A nanobody against a Rahnella plasmid stabilization protein

The surface this nanobody covers is mostly helical, with a short stretch of strand alongside, and it mixes hydrophobic, polar and charged side chains. It belongs to a plasmid stabilization system protein from Rahnella, possibly just one domain of it.

Target: MSATKSKITIEYLQTVKLSIDEIASFQTLQGNDPLKIINAVLDEFETKVKVFPLSCPVSPDLAALGIIKYRECNTLSGYRIIYTYDEPANLISVYVLLSQRQNVQALLFKKLIMG

Starting nanobody: QVQLVESGGGLVRTGGSLRLSCAASGSISDIRYVKWYRQAPGLQREWIATILVERAASYASSVEGRFTGSRENEETVYLYLNNLEPEDTAVYYCEVRLWGTKEDYWGQGTQVTVSS

Folding the sequences together gives this model.
Amino acid sequence: MSATKSKITIEYLQTVKLSIDEIASFQTLQGNDPLKIINAVLDEFETKVKVFPLSCPVSPDLAALGIIKYRECNTLSGYRIIYTYDEPANLISVYVLLSQRQNVQALLFKKLIMG
Amino acid sequence: QVQLVESGGGLVRTGGSLRLSCAASGSISDIRYVKWYRQAPGLQREWIATILVERAASYASSVEGRFTGSRENEETVYLYLNNLEPEDTAVYYCEVRLWGTKEDYWGQGTQVTVSS
Repeated sequence: MSATKSKITIEYLQTVKLSIDEIASFQTLQGNDPLKIINAVLDEFETKVKVFPLSCPVSPDLAALGIIKYRECNTLSGYRIIYTYDEPANLISVYVLLSQRQNVQALLFKKLIMG
Repeated sequence: QVQLVESGGGLVRTGGSLRLSCAASGSISDIRYVKWYRQAPGLQREWIATILVERAASYASSVEGRFTGSRENEETVYLYLNNLEPEDTAVYYCEVRLWGTKEDYWGQGTQVTVSS
């Protein structure tokens, strides 16, 4: 059984670039290499969702607020990636990259998205 | 079809500055990161910088503090070369990784010549 595999497109929104700046600042203060850390997180995320776009659960923090369209990928290194998947377009849209210590930031993310 | 164009090379005197650019066209994906390399005559290609964003970039020790990467837009990345020295003379290449792919793309190179 052979099927032509549809190519998944991953789009990174502007809020991700802001998240990267915040993470880069924090990791630099910790004496770490932010380029290496951020690339490893993104590579882990892309590998997982390109195989199974819906493999990550609905975001628990947002689901608790009644918002069920966002999914949350938790990487082994302790980062959280908030995304959606549009099946008809085969499109993953990535909204923000958070560390585990940014639970308060997740609430601020809700305010930015929900207005 | 992705096309990469390096530009901005030229002849400058010691202590001068240049701005190199690496522009990708013909792609539906934006640049994720750019790696810059250089190759002097008779030497092996040397990695000099990797730029994701300005604050998430890494530089070889030989250029750190003198070279700075930045992003113009989703399709163009710059490398600012300051306080150039004759040993910086080389052909400079960019290697581009696009979002959503593991493929790398290379440009043809741009010549930088630093006279004493």

Nothing here is measured: the structures and every change in binding are computed predictions. Numbering runs sequentially along each chain, without an antibody scheme. Mutations are always in the binder, and each round is compared with the baseline, the best design so far. The starting nanobody has no reliably modelled position on the target.

What does A56H, in CDR2, do?

Prediction: The mutation is beneficial and gives a new baseline. The complex now takes a credible shape, with H56 resting against the target's A24. Histidine probably reaches helix surface that alanine cannot, though there is no dependable earlier structure to compare.

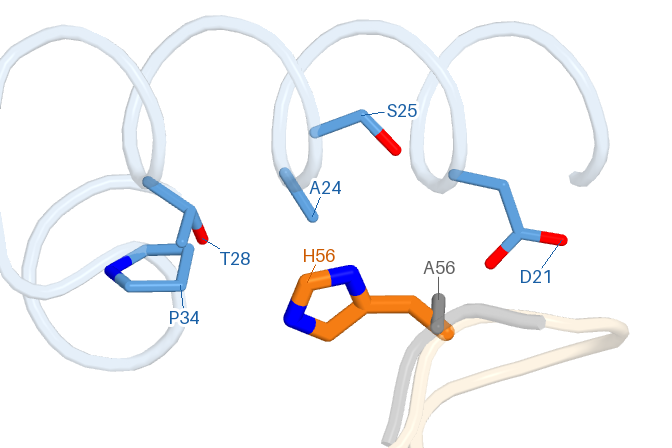
A56H near target D21, A24, S25, T28 and P34, with the old binder laid onto the new pose; in close-ups the old side chain is gray, the new one orange and the target blue. Dashes in these pictures mark polar contacts in a single prediction; the text counts only contacts that most of the models share.

How does V53T, in the same loop, fare?

Prediction: It comes out ahead and is kept. Valine lies against the target's K17 and I20, whereas threonine, similar in size but carrying a hydroxyl, hydrogen-bonds to its D21. Binder E54 and R55 give up backbone bonds to D21, while H56 gains a bond to target S25 and L52 meets target P34. A polar partner for the aspartate seems to seat the loop better.

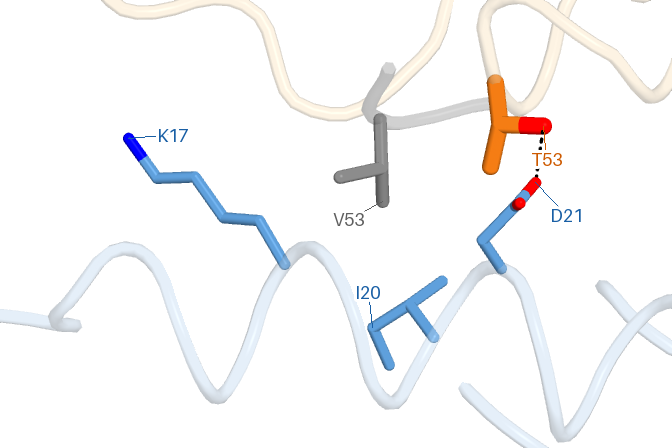
V53T with target K17, I20 and D21.

What follows from S58T+W99F, in CDR2 and CDR3?

Prediction: The pair is beneficial and joins the baseline. Position 58 has no lasting contact either way. W99 touches target Y12, V16 and K17; the smaller F99 trades V16 for I20 and L42. Binder R32 also gains salt bridges to target D43 and E46, and L52 reaches target I20. Phenylalanine may fit this hydrophobic patch better, but neither mutation is tested alone.

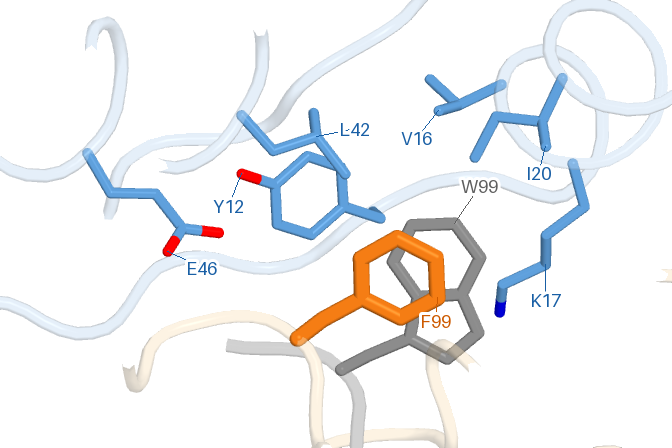
W99F with target Y12, V16, K17, I20, L42 and E46.

What about T53V+H56R+K102S?

Prediction: This set falls behind the baseline. V53 loses the hydrogen bond to target D21. R56 bonds to target S25 and T28 but lacks histidine's bonds to the helix backbone, and binder R55 loses its links to D21 and S25. In CDR3, S102 only grazes target D43. The disturbed CDR2 network is a likely cause.

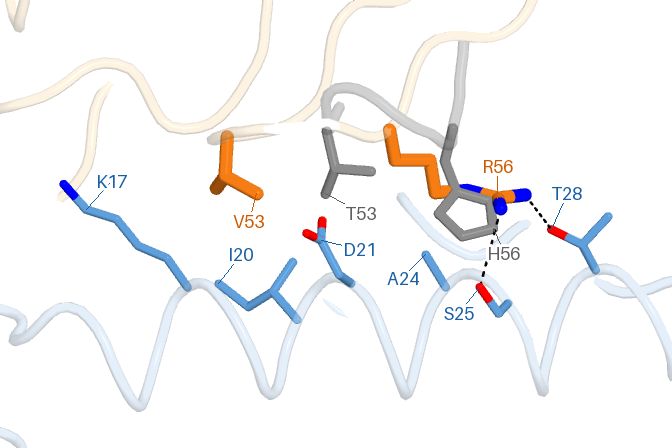
H56R and T53V with target K17, I20, D21, A24, S25 and T28.

And K102S alone?

Prediction: The change is neutral, so the baseline stands. Lysine's contact with target D43 and its hydrogen bond to T47 disappear, as does the bond from binder Y33 to target N39. These seem dispensable, which points to the CDR2 mutations as the previous round's problem.

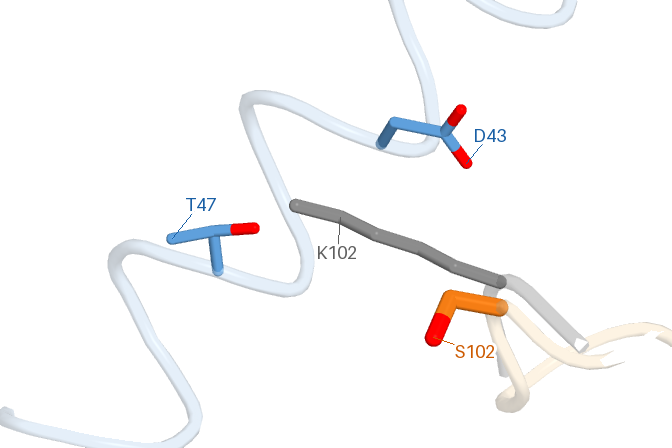
K102S with target D43 and T47.

What happens with T101S+K102S+D104N, all in CDR3?

Prediction: The combination comes out ahead and becomes the baseline. Position 101 skims target E46 and K50 before and after, S102 exchanges lysine's contacts for a faint touch on K50, and position 104 stays off the target. Binder Y33 again loses its bond to target N39. The contacts do not explain the gain.

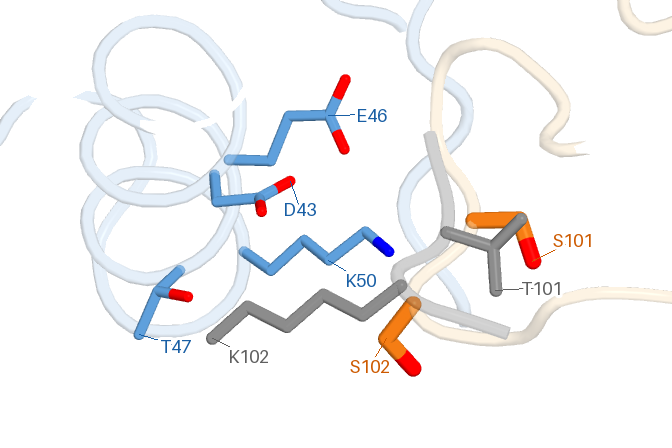
K102S and T101S with target D43, E46, T47 and K50.

Where does V34A+A57I, in CDR1 and CDR2, leave the design?

Prediction: Ahead of the baseline, and both mutations are carried forward. Neither position holds a steady contact with the target, before or after. Framework residue E74 now lies against target K17, while binder D30 stops packing there but has a salt bridge to it. The benefit may be indirect, through the way the loops are supported.

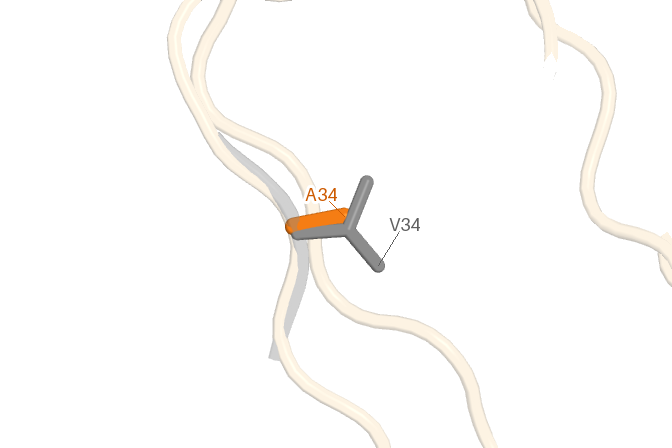
V34A, with no target residue close enough to draw.

What is the effect of L52V+R55K+S102A?

Prediction: Together they are deleterious and are dropped. L52 spans target I20, P34 and L35, but the shorter valine reaches only L35. K55 keeps the positive charge yet merely brushes target D21, losing arginine's salt bridge and its bond to S25. Binder H56 loses its hydrogen bonds too, and A102 sheds only a marginal contact. Even conservative swaps appear to loosen CDR2, despite a few new contacts elsewhere.

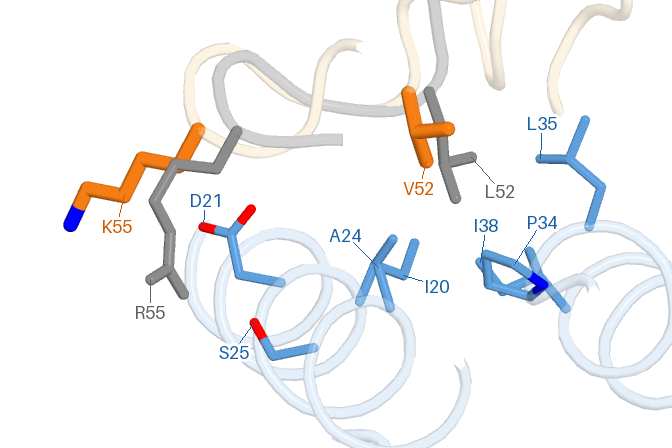
L52V and R55K with target I20, D21, A24, S25, P34, L35 and I38.

How does R32L+G100A+S102A compare?

Prediction: It comes out behind. R32, in CDR1, lies along target L42, hydrogen-bonds to N39 and forms salt bridges with D43 and E46. Leucine offers only hydrophobic contact, with I38 and L42. A100 reaches target I10 and Y12 but loses glycine's backbone bond to K50, and A102 is out of contact. The added packing probably cannot repay the lost polar links.

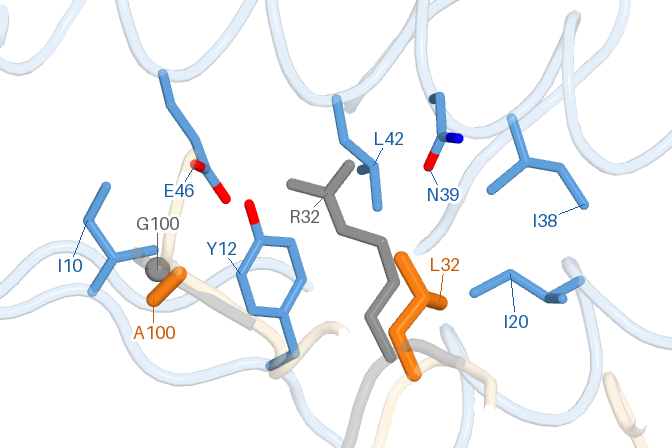
R32L and G100A with target I10, Y12, I20, I38, N39, L42 and E46.

What does R97Y, in CDR3, bring?

Prediction: This single mutation is deleterious. Arginine forms a salt bridge with target D43, while tyrosine finds no steady partner. Binder R32 also loses its bridge to target E46, although Y33 regains its bond to N39. This acidic stretch appears to favor a positive charge at 97.

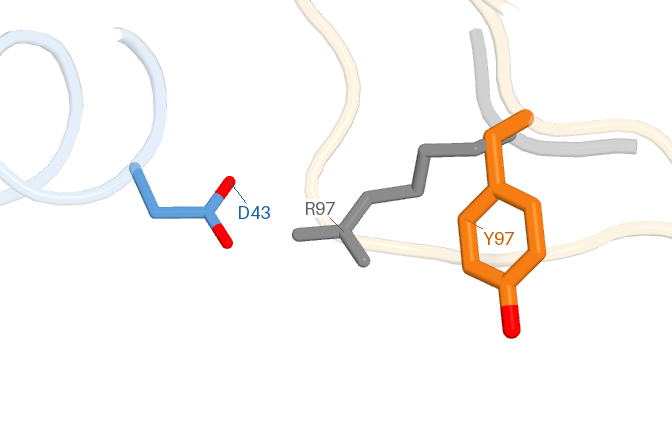
R97Y with target D43.

How do things go with D30N+H56L?

Prediction: The design falls far behind. N30, in CDR1, reduces the salt bridge with target K17 to a hydrogen bond. L56 touches target A24 and P34, but its side chain cannot replace histidine's bonds to S25 and to the backbone of D21 and S25. Both mutations remove polar chemistry, and their shares of the loss cannot be separated.

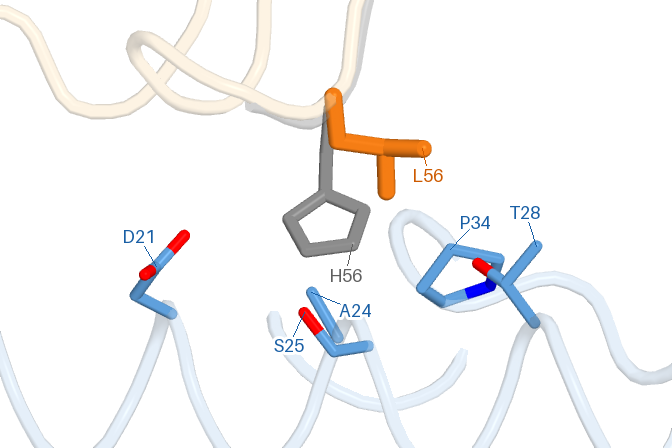
H56L with target D21, A24, S25, T28 and P34.

What comes of Y33F+L52R?

Prediction: The pair is strongly deleterious, and the nanobody no longer has a dependable placement. In the baseline, Y33 rests on target L35 and N39, and L52 on I20, P34 and L35. Forcing a long, charged arginine into that hydrophobic site is a plausible cause, though the missing tyrosine hydroxyl may contribute.

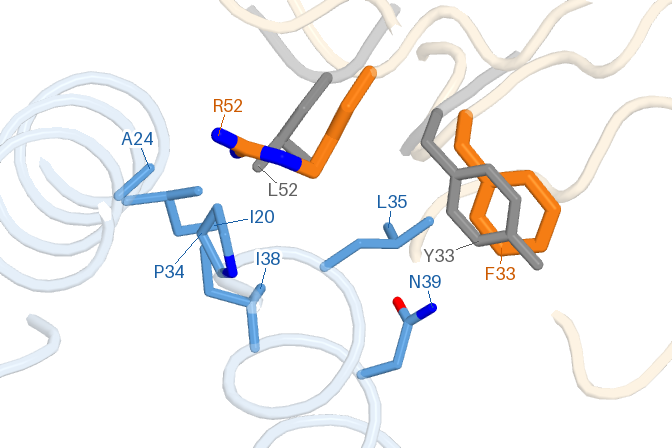
L52R and Y33F with target I20, A24, P34, L35, I38 and N39.

What about R32S+L52E+F99N, one in each CDR?

Prediction: This variant lands far behind, with no trustworthy model of the complex. Serine lacks the reach and charge that link R32 to target D43 and E46. Glutamate puts a charge at the hydrophobic site of L52, and asparagine removes the ring that meets target Y12, K17, I20 and L42. Any of these could be responsible.

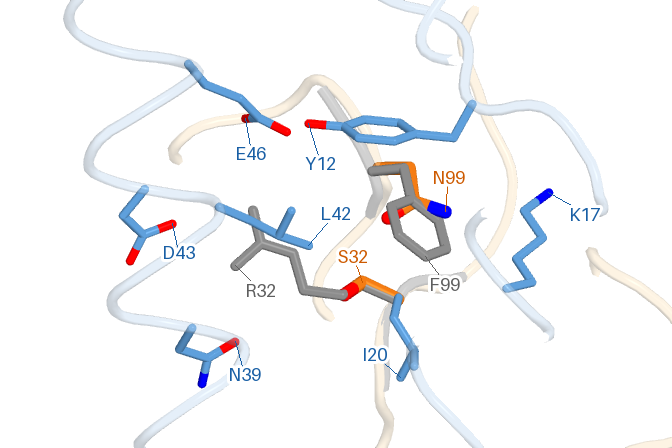
F99N and R32S with target Y12, K17, I20, N39, L42, D43 and E46, the variant laid onto the earlier design's pose.

What does L52P do on its own?

Prediction: It is strongly deleterious. Proline leaves target I20 and P34 and hardly reaches L35. The loop's contacts rearrange: binder E54 moves against target D21 and A24, T53 lets go of D21, and R55 loses S25 while gaining a backbone bond to D21. Proline is nonpolar but short and rigid, so position 52 seems to need leucine's reach and shape as well.

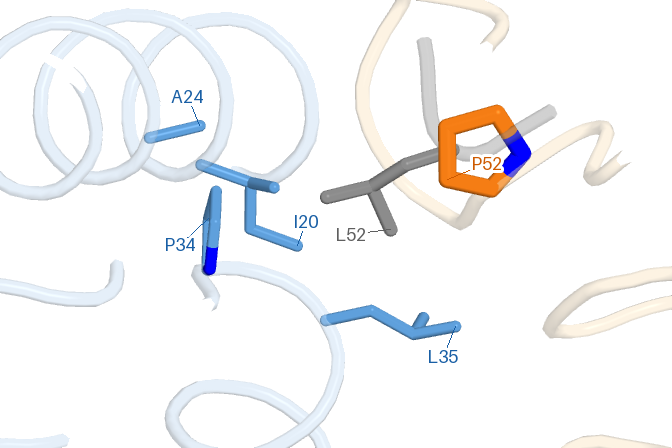
L52P with target I20, A24, P34 and L35.

How does G100L fare?

Prediction: It comes out behind. Leucine keeps the backbone bonds to target E46 and K50 and adds packing against I10, Y12 and E46. Over in CDR2, however, R55 loses target D21 and S25, and H56 loses its bond to the D21 backbone. The bulk may shift the whole nanobody, so extra local contact need not mean a better interface.

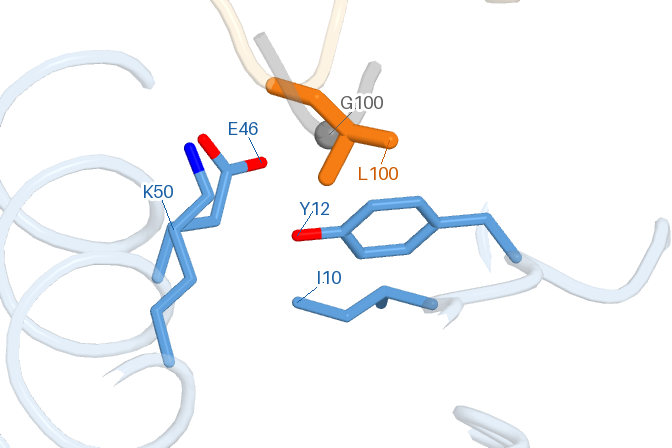
G100L with target I10, Y12, E46 and K50.

What is the outcome of R32H+K35P, both in CDR1?

Prediction: The pair is deleterious. Histidine, shorter and mostly uncharged, only skims target I20, I38, N39 and L42, with no salt bridges. P35 gives up lysine's faint contact with target L35 and may distort the binder's backbone. Binder L52 also loses target P34 and L35, and G100 its bond to E46. Either mutation could lie behind these losses.

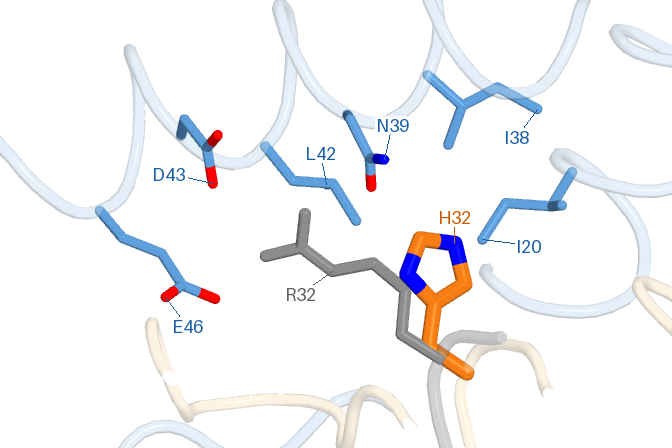
R32H with target I20, I38, N39, L42, D43 and E46.

The best design overall is the baseline from round seven, carrying V34A+V53T+A56H+A57I+S58T+W99F+T101S+K102S+D104N. It is predicted to be far ahead of the start, with a confidently modelled interface.

Final nanobody: QVQLVESGGGLVRTGGSLRLSCAASGSISDIRYAKWYRQAPGLQREWIATILTERHITYASSVEGRFTGSRENEETVYLYLNNLEPEDTAVYYCEVRLFGSSENYWGQGTQVTVSS

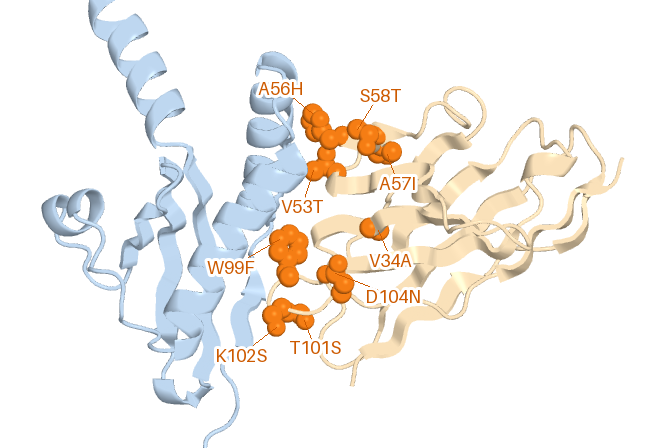
The whole final complex, with the target pale blue, the binder pale orange and side chains that differ from the start as orange spheres.

So what does this target want from a binder? The predictions favor well-fitted hydrophobic side chains surrounded by matched polar ones. Binder L52 covers target I20, P34 and L35, with Y33 beside it on L35 and N39, while F99 meets target Y12, K17, I20 and L42. Target D21 and S25 suit the hydrogen-bonding group of binder T53, R55 and H56. The target's acidic D43 and E46 suit arginines at 32 and 97, and its K17 pairs with binder D30 and E74. Glycine at 100 offers backbone bonds to target E46 and K50 without bulk.

The predictions disfavor proline at 52, leucine at 100, valine in place of T53 and tyrosine in place of R97. On the evidence of combined mutations only, they also argue against a shorter or charged side chain at 52, a polar one at 99, and replacing R32, R55 or H56. Lysine at 102 appears dispensable, and the hydrogen bond from binder Y33 to target N39 is a poor guide, since it returns in several designs that come out behind.